A minibinder against a glycosyltransferase

The starting design was a 78-residue minibinder that lay against its target, a glycosyltransferase, mainly along its second helix. All structures and effects on binding described here were inferred by computation, not observed in experiments.

Target sequence: MNIEKPVFFIGYDPKEDIAYRVCKQSILNNSSSTIKVFALKQFELRSMGFYNRIKDPLASTEFTYTRFLVPALMNYKGWAVFCDSDILFLEDPNKLFNKLSEDKAVYCVKHDYTPSEKHKMDGQQQTIYPRKNWSSFIIFNCSHPSNKKLSIDLVNKETGSYLHQFKWLKDIEIGDLDERWNWLEGWTSKHNSESPFAVHFTRGGPWFDEWKDVEYADLWNKEKNNYLKSKFKI

Starting binder sequence: EKEYVSKSEIESLQKKFDEIDDDDDDDDDDDDDDIDSFIELLLHVLLYKGQSNPDGKFPKSEVSQLYSLLGKKIKKNQ

Predicted starting complex, target first:
């Protein structure tokens, strides 16, 4: 299936509103073509009948489960991308679609990574899963037969462990994405000497005082300024 | 007995939204930007659903939230 216009869904959590807006701006600003970018806001998805879970106290963000609604939101057609809001794009997102196989149900970066921190920088407890961060950036082949298992009902009822480990799929159906598209700040550079295509601020991003000088903060703040200029025409 | 909205009517709503969004210059209100994003998502979902609906008919109950949000936008511009 050829993709003429990519669709992007960004996880939204009101505690990180500015991260979402910078992420969106970085997708749009780097794209060589028009891209539709949607926020996965829980209250909107509830009002549309896509989301009905009770609050999970172990969920680290409001988009822990909503990311798996992407195939349903696409009516199981075409290709779409989910990404966490704490990601900064530095490269043309259209390049994500260059070498995709129809045999794969998803593509993600298969990090060999175990988080050392039990809590995120905002004090929230996070659950440690095998395959952590694999689901922070997902290319969905929404028409793939196996992704039809991600029904609205299944996504609303299944465990976080099942969903974040891609247990609705066979391992062969999970494609490899170049790790430069989900560059874990403070980790990926320990073994990869190239430059990131998208930086993932897994430890904390520049919108927190204690992380204001984190690697790539200058690029993040440049994109924040682009967003602010666009919004307020300054 | 049920009233229906055609696929072409959904496409017309998209067009009306695009015209309002292009001409609307009260973008200092963050709630309006978020409302615009929600309208775009509703239109996206309905249009993708329409691709699997060869009759191109949607119950008005499925589009009522879209009508309500668009009505607010039209009233603000008048």
């Amino acid at each position: 299936m050829n993709i003429e216009k990519p669709v992007f869904f960004i996880g939204y959590d009101p505690k990180e509103d500015i991260a979402y807006r910078v992420c969106k701006q970085s997708i749009l600003n780097n794209s060589s073509s028009t891209i539709k970018v949607f926020a996965l806001k829980q209250f909107e998805l509830r009002s549309m009948g896509f989301y009905n879970r009770i609050k999970d106290p172990l969920a680290s963000t409001e988009f822990t489960y909503t990311r798996f609604l992407v195939p349903a939101l696409m009516n199981y057609k075409g290709w779409a991308v989910f990404c966490d809001s704490d990601i900064l794009f530095l490269e043309d997102p259209n390049k994500l679609f260059n070498k995709l196989s129809e045999d794969k149900a998803v593509y993600c970066v298969k990090h060999d990574y175990t988080p050392s921190e039990k809590h995120k920088m905002d004090g929230q407890q996070q659950t440690i899963y095998p395959r952590k961060n694999w689901s922070s950036f997902i290319i969905f082949n929404c028409s793939h037969p196996s992704n039809k298992k991600l029904s609205i009902d299944l996504v609303n009822k299944e465990t976080g462990s099942y969903l974040h480990q891609f247990k609705w799929l066979k391992d062969i159906e999970i494609g490899d994405l170049d790790e430069r598209w989900n560059w874990l700040e403070g980790w990926t550079s320990k073994h990869n000497s190239e430059s990131p295509f998208a930086v993932h601020f897994t430890r904390g991003g520049p919108w927190f005082d204690e992380w204001k000088d984190v690697e790539y903060a200058d690029l993040w703040n440049k994109e924040k300024n682009n967003y602010l200029k666009s919004k307020f025409k300054i | 007995e049920k009233e229906y909205v055609s696929k072409s009517e959904i496409e017309s709503l998209q067009k009306k939204f695009d015209e309002i969004d292009d001409d609307d210059d009260d973008d200092d209100d963050d709630d309006d930007d978020d409302i615009d994003s929600f309208i775009e998502l509703l239109l996206h979902v309905l249009l993708y659903k329409g691709q699997s609906n060869p009759d191109g008919k949607f119950p008005k109950s499925e589009v009522s939230q879209l009508y309500s949000l668009l009505g607010k936008k039209i009233k603000k511009n008048q």

The middle of helix 2 formed a largely hydrophobic core. Binder F38, L41, L42 and V45 gathered around target M48, with L41 also reaching target F38 and V45 reaching target F50. Binder H44 rested against target V7 and F38 and hydrogen-bonded to the backbone of target L73.

Polar contacts flanked this core. On one side, binder D25, D30 and D34 formed salt bridges: D25 with target K233, D30 with target K231, and D34 with target R21 and K41. On the other, binder Y48, Q51 and S52 met the target stretch containing M74, N75 and K77. From helix 3, binder Q65 hydrogen-bonded to target S47. Every substitution below was made in the binder, on the best design so far.

1. After D34E+E40Y, the binder was predicted to hold the target far more loosely than the starting design did. Binder E34 kept the salt bridges to target R21 and K41, and Y40 lay against target F9 and F38, where the glutamate had only grazed F38. These contacts did not explain so large a loss. The starting design was retained.

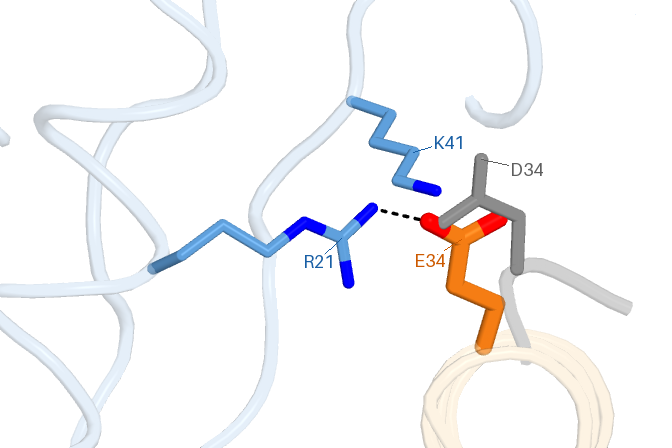
D34E is shown beside target R21 and K41, with the old side chain in gray, the new one in orange and target residues in blue. The close-ups each come from a single predicted structure, whose polar contacts are dashed; the text goes by what most predictions agree on, which may be fewer bonds.

2. Modelled binding after D28N+K60D+I74A deteriorated. In the binder's loop, N28 gained a contact with target F232, while positions 60 and 74 in helix 3 had no lasting contact with the target before or after. The cost may have arisen within the binder, from reversing a charge or removing a bulky hydrophobic side chain. The mutant was set aside.

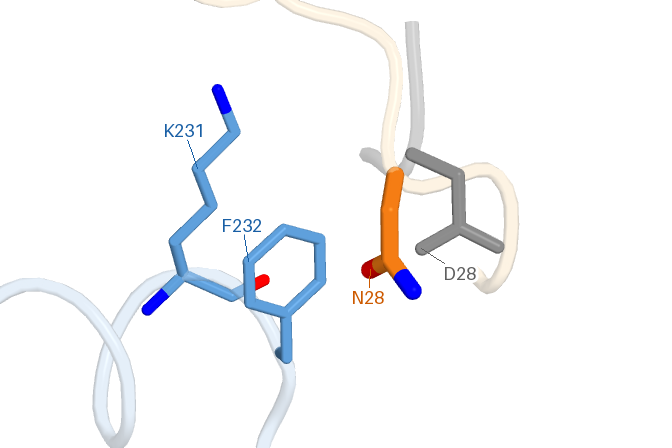
D28N is shown with target K231 and F232.

3. Under D30S+D34T+L41V, predicted binding was far worse, and the mutant was dropped. It could not be placed reliably on the target, so its new contacts were unknown. The substitutions removed the charges that had paired with target K231, R21 and K41, and shortened the leucine that had touched target F38 and M48. Weakening the charged flank and the core together was a plausible cause.

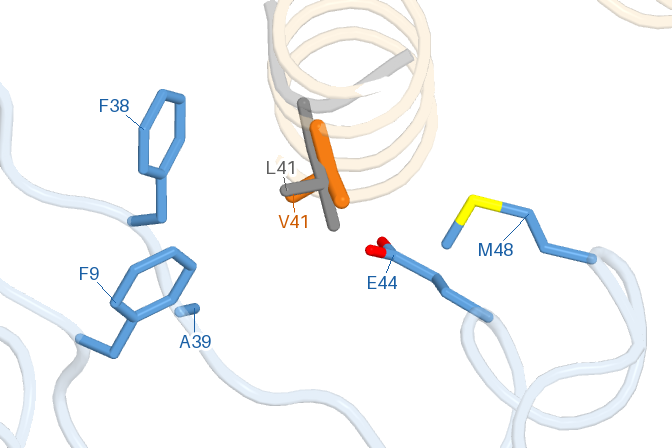
L41V is shown among target F9, F38, A39, E44 and M48.

4. The D27E+F38I mutant was computed to perform worse against the target than the starting design, and was not kept. Binder I38 still touched target E44 but lacked the phenylalanine's contact with target M48, while position 27 lost only a glancing contact with target K233. Nearby, binder D33 replaced D34 as the partner of target R21, and D34 sat close to the like-charged target E44. The smaller, branched isoleucine may have fitted the core less well and unsettled the neighbouring charges.

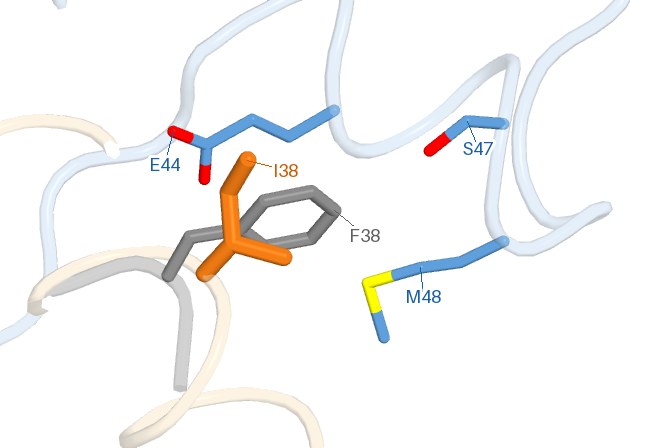
F38I is shown with target E44, S47 and M48.

5. After D33E+Y48R, the binder was expected to grip the target more tightly than the starting design did. Binder D33 had merely brushed target K231, but the longer E33 formed salt bridges with target R21 and K231 and a hydrogen bond to target Y227. Binder R48 preserved the tyrosine's packing against target M74 and its backbone hydrogen bond to target N75. It added a salt bridge to target E4 and hydrogen bonds to the backbone of target M74 and K77. Both substitutions appeared to bring a complementary charge within reach, although their shares could not be separated. This mutant became the best design so far.

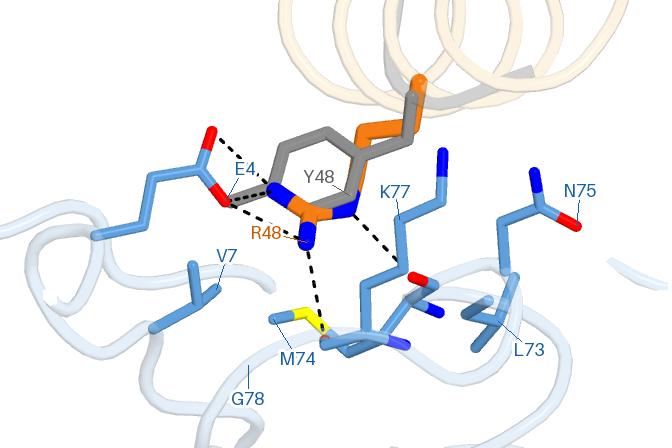
Y48R is shown with its target neighbours, including E4, M74, N75 and K77.

6. Predicted binding deteriorated after D34S+H44F+R48D, and none of these was carried forward. Binder S34 offered a hydrogen bond to target K41 in place of the aspartate's salt bridges. Binder F44 lay against target V7, F38 and M74, but its ring could not supply the histidine's hydrogen bond to target L73. Binder D48 paired with target K77 at the expense of the arginine's whole network, and binder E33 lost its bond to target Y227. The new contacts seemed a poor exchange for the old.

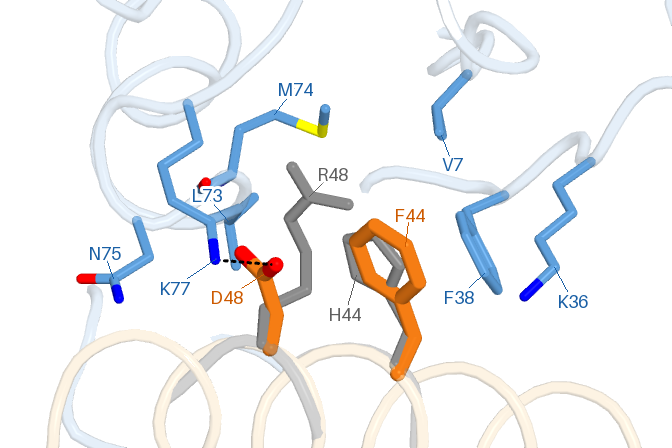
R48D and H44F are shown near target V7, F38, L73, M74 and K77.

7. Under E1G+D27P, computed binding was essentially unaffected. Binder position 1 made no lasting contact in either form, and P27 only skimmed target K231 and F232, where D27 had by then had no regular partner. These loop positions appeared to contribute little, and the best design so far stood.

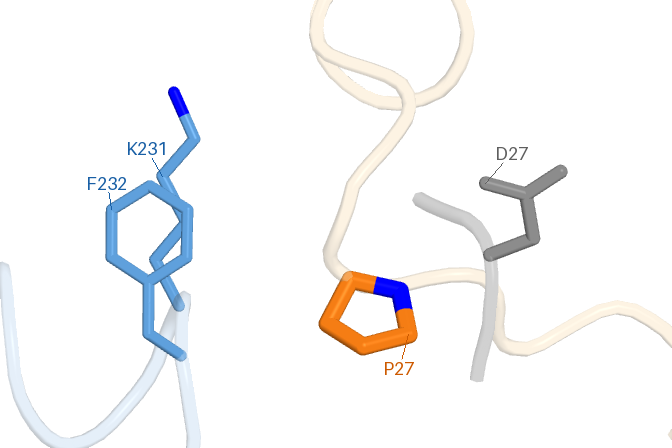
D27P is shown beside target K231 and F232, with the old binder laid onto the new pose.

8. The Q65L+K75A mutant was predicted to perform on par with the best design so far, and was not adopted. Binder L65 traded the glutamine's hydrogen bond to target S47 for packing against the same residue, while position 75 stayed out of the interface. That hydrogen bond therefore seemed replaceable in this setting.

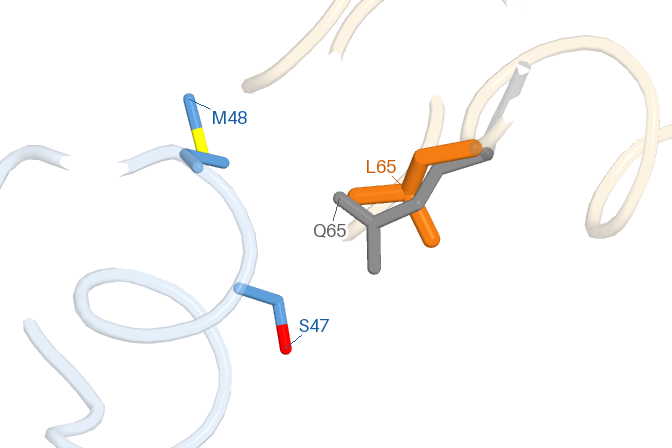
Q65L is shown with target S47 and M48.

9. After D28N+G50A+K72A, the modelled binder held the target more tightly than the best design so far, and all three substitutions were carried forward. Binder N28 settled against target F232, whereas D28 had lacked a stable contact. Neither alanine engaged the target, although replacing glycine with alanine often steadies a helix and may have done so in helix 2. The same N28 contact had appeared in mutant 2, which fared worse, so the accompanying substitutions probably mattered and the gain could not be assigned to any one change.

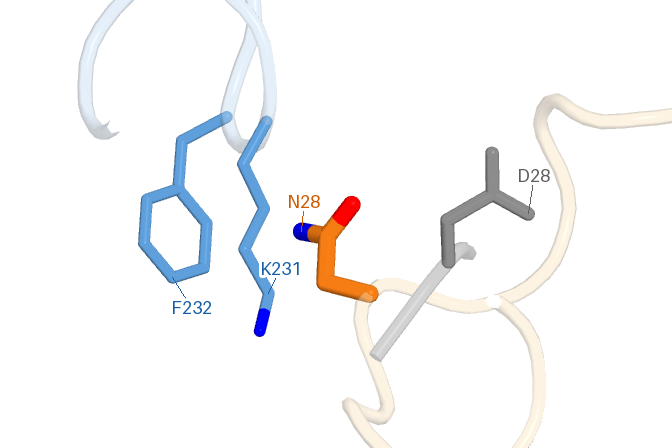
D28N is shown next to target K231 and F232.

10. Computed binding after F38Y+L41A deteriorated sharply, and the mutant was discarded. No dependable bound arrangement emerged. Binder F38 had lain against target E44 and M48, and L41 against target F38 and M48. Alanine probably left a hollow in this core, and the tyrosine hydroxyl may have been hard to accommodate. As in mutant 3, a shorter side chain at 41 accompanied a large loss, though neither mutant tested it alone.

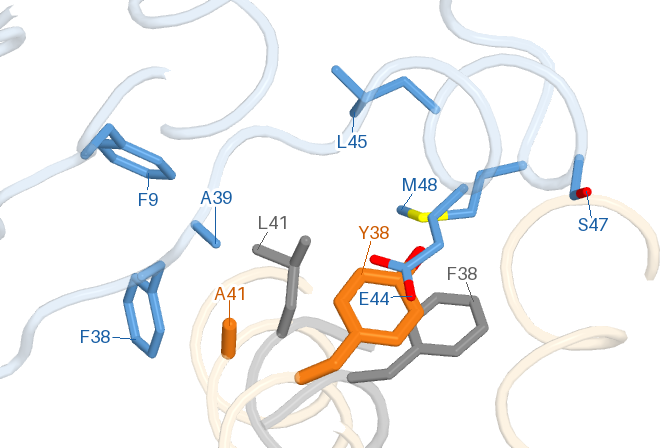
F38Y and L41A are shown among target residues including F9, F38, E44 and M48.

11. Under V45R+K49A, binding was predicted to be worse, and the pair was not kept. Binder R45 still touched target M48 and F50, and position 49 remained in marginal contact with target N75. Binder H44 and R48 gained contacts with target M1 and I3, respectively, but the hydrogen bonds from H44 to target L73 and from E33 to target Y227 disappeared. A long, charged side chain on a hydrophobic patch may have shifted the seating of the helix.

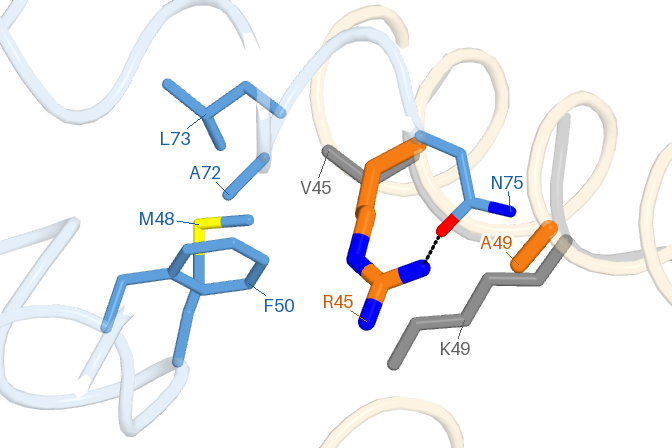
V45R and K49A are shown with target M48, F50, A72, L73 and N75.

12. The F17L+D30I+Q65L mutant was computed to perform worse than the best design so far, which stayed in place. Binder I30 touched target K231 without the aspartate's salt bridge, though the backbone of binder D29 gained a hydrogen bond to that lysine. Binder L65 again gave up the hydrogen bond to target S47, and position 17 in helix 1 lay outside the interface. Since Q65L had been tolerated in mutant 8, the lost charge pair or an internal effect of F17L seemed the likelier cause.

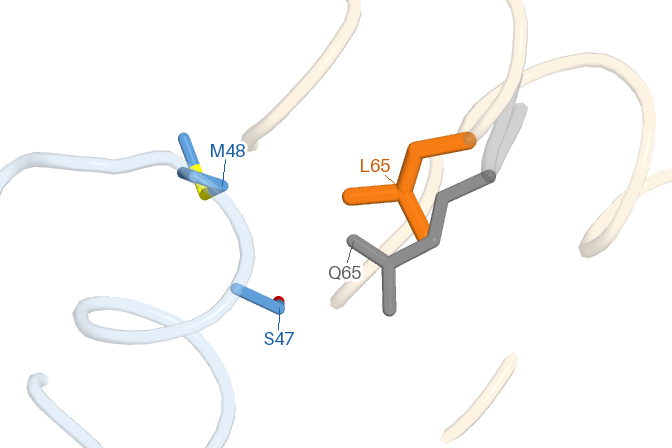
Q65L is shown beside target S47 and M48.

13. After D30Y+E40Y, the binder was expected to hold on more loosely than the best design so far, and the mutant was set aside. Binder Y30 leaned against target K231 where the aspartate had formed a salt bridge, and Y40, like the glutamate before it, scarcely reached target F38. Together with mutant 12, this suggested that target K231 was better served by an opposite charge than by bulk, although E40Y may also have carried a cost.

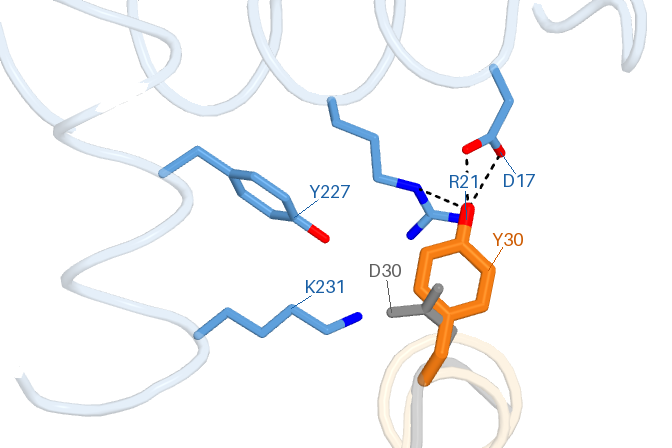
D30Y is shown with target D17, R21, Y227 and K231.

14. Modelled binding after K49L+Q65M deteriorated, and neither substitution was retained. Binder M65 stayed against target S47 but lost the hydrogen bond, and position 49 only brushed target N75 in either form. Because that bond had seemed dispensable in mutant 8, the contacts offered no clear explanation.

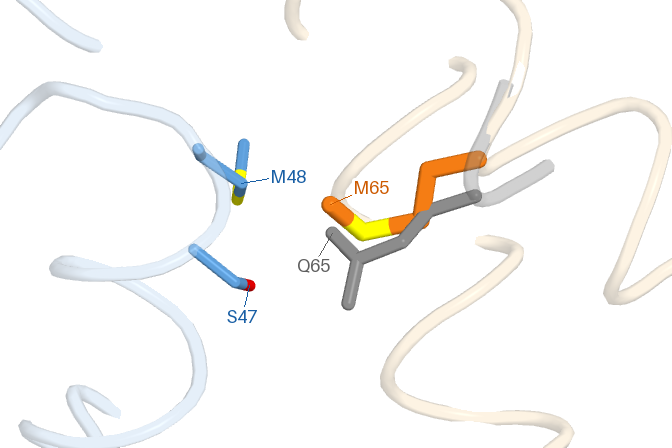
Q65M is shown with target S47 and M48.

15. Under D34V+S37N, predicted binding was worse, leaving the best design so far unchanged. Binder N37 engaged the target more fully than serine had, hydrogen-bonding to target E44 and the backbone of target A39. Binder V34, however, lost the salt bridges to target R21 and K41. The nearby acids rearranged: binder D30 took up target R21, while E33 lost target R21 and Y227 and bonded to target Y20. The added contacts apparently did not make up for the disrupted charge network.

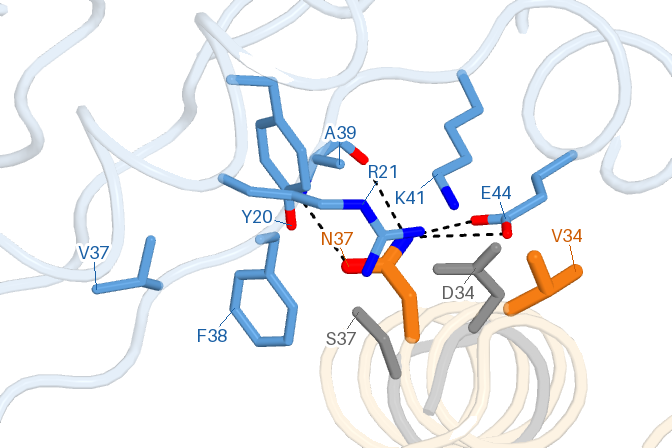
S37N and D34V are shown among target residues including Y20, R21, A39, K41 and E44.

The best design overall was mutant 9. It carried D28N+D33E+Y48R+G50A+K72A relative to the start and was predicted to bind better than the starting design, with a confidently modelled interface.

Final binder sequence: EKEYVSKSEIESLQKKFDEIDDDDDDDNDDDDEDIDSFIELLLHVLLRKAQSNPDGKFPKSEVSQLYSLLGAKIKKNQ

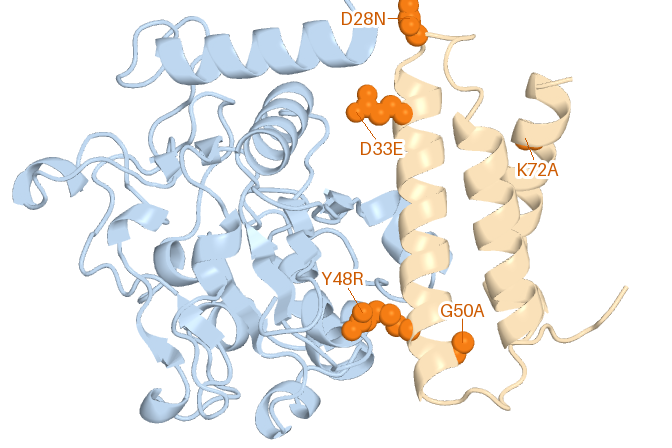
The whole final complex is shown with the target in pale blue, the binder in pale orange and the side chains that differ from the start as orange spheres.

Against this target, the predictions favored a helix with a hydrophobic middle and complementary charges at its ends. Because substitutions always came in groups, the preference at each position was an inference. In the middle, the favored binder residues were F38, L41, L42 and V45, covering the patch formed by target F38, M48 and F50, with H44 adding both packing and a hydrogen bond to the target backbone. Near the start of the helix, acids at binder positions 30, 33 and 34 suited target K231, R21 and K41, with glutamate at 33 and aspartate at 30 and 34. At the far end, arginine at binder position 48 suited target E4 and the backbone around target M74 and K77. Binder N28 and Q65 supplied peripheral contacts of less certain value.

The predictions disfavored mutants that shrank the core side chains at binder positions 38 or 41, put arginine at 45, reversed the charge at 48, placed tyrosine at 40 or removed the acids at 30 or 34. New contacts were no guarantee of better predicted binding, particularly when they came at the price of an established salt bridge.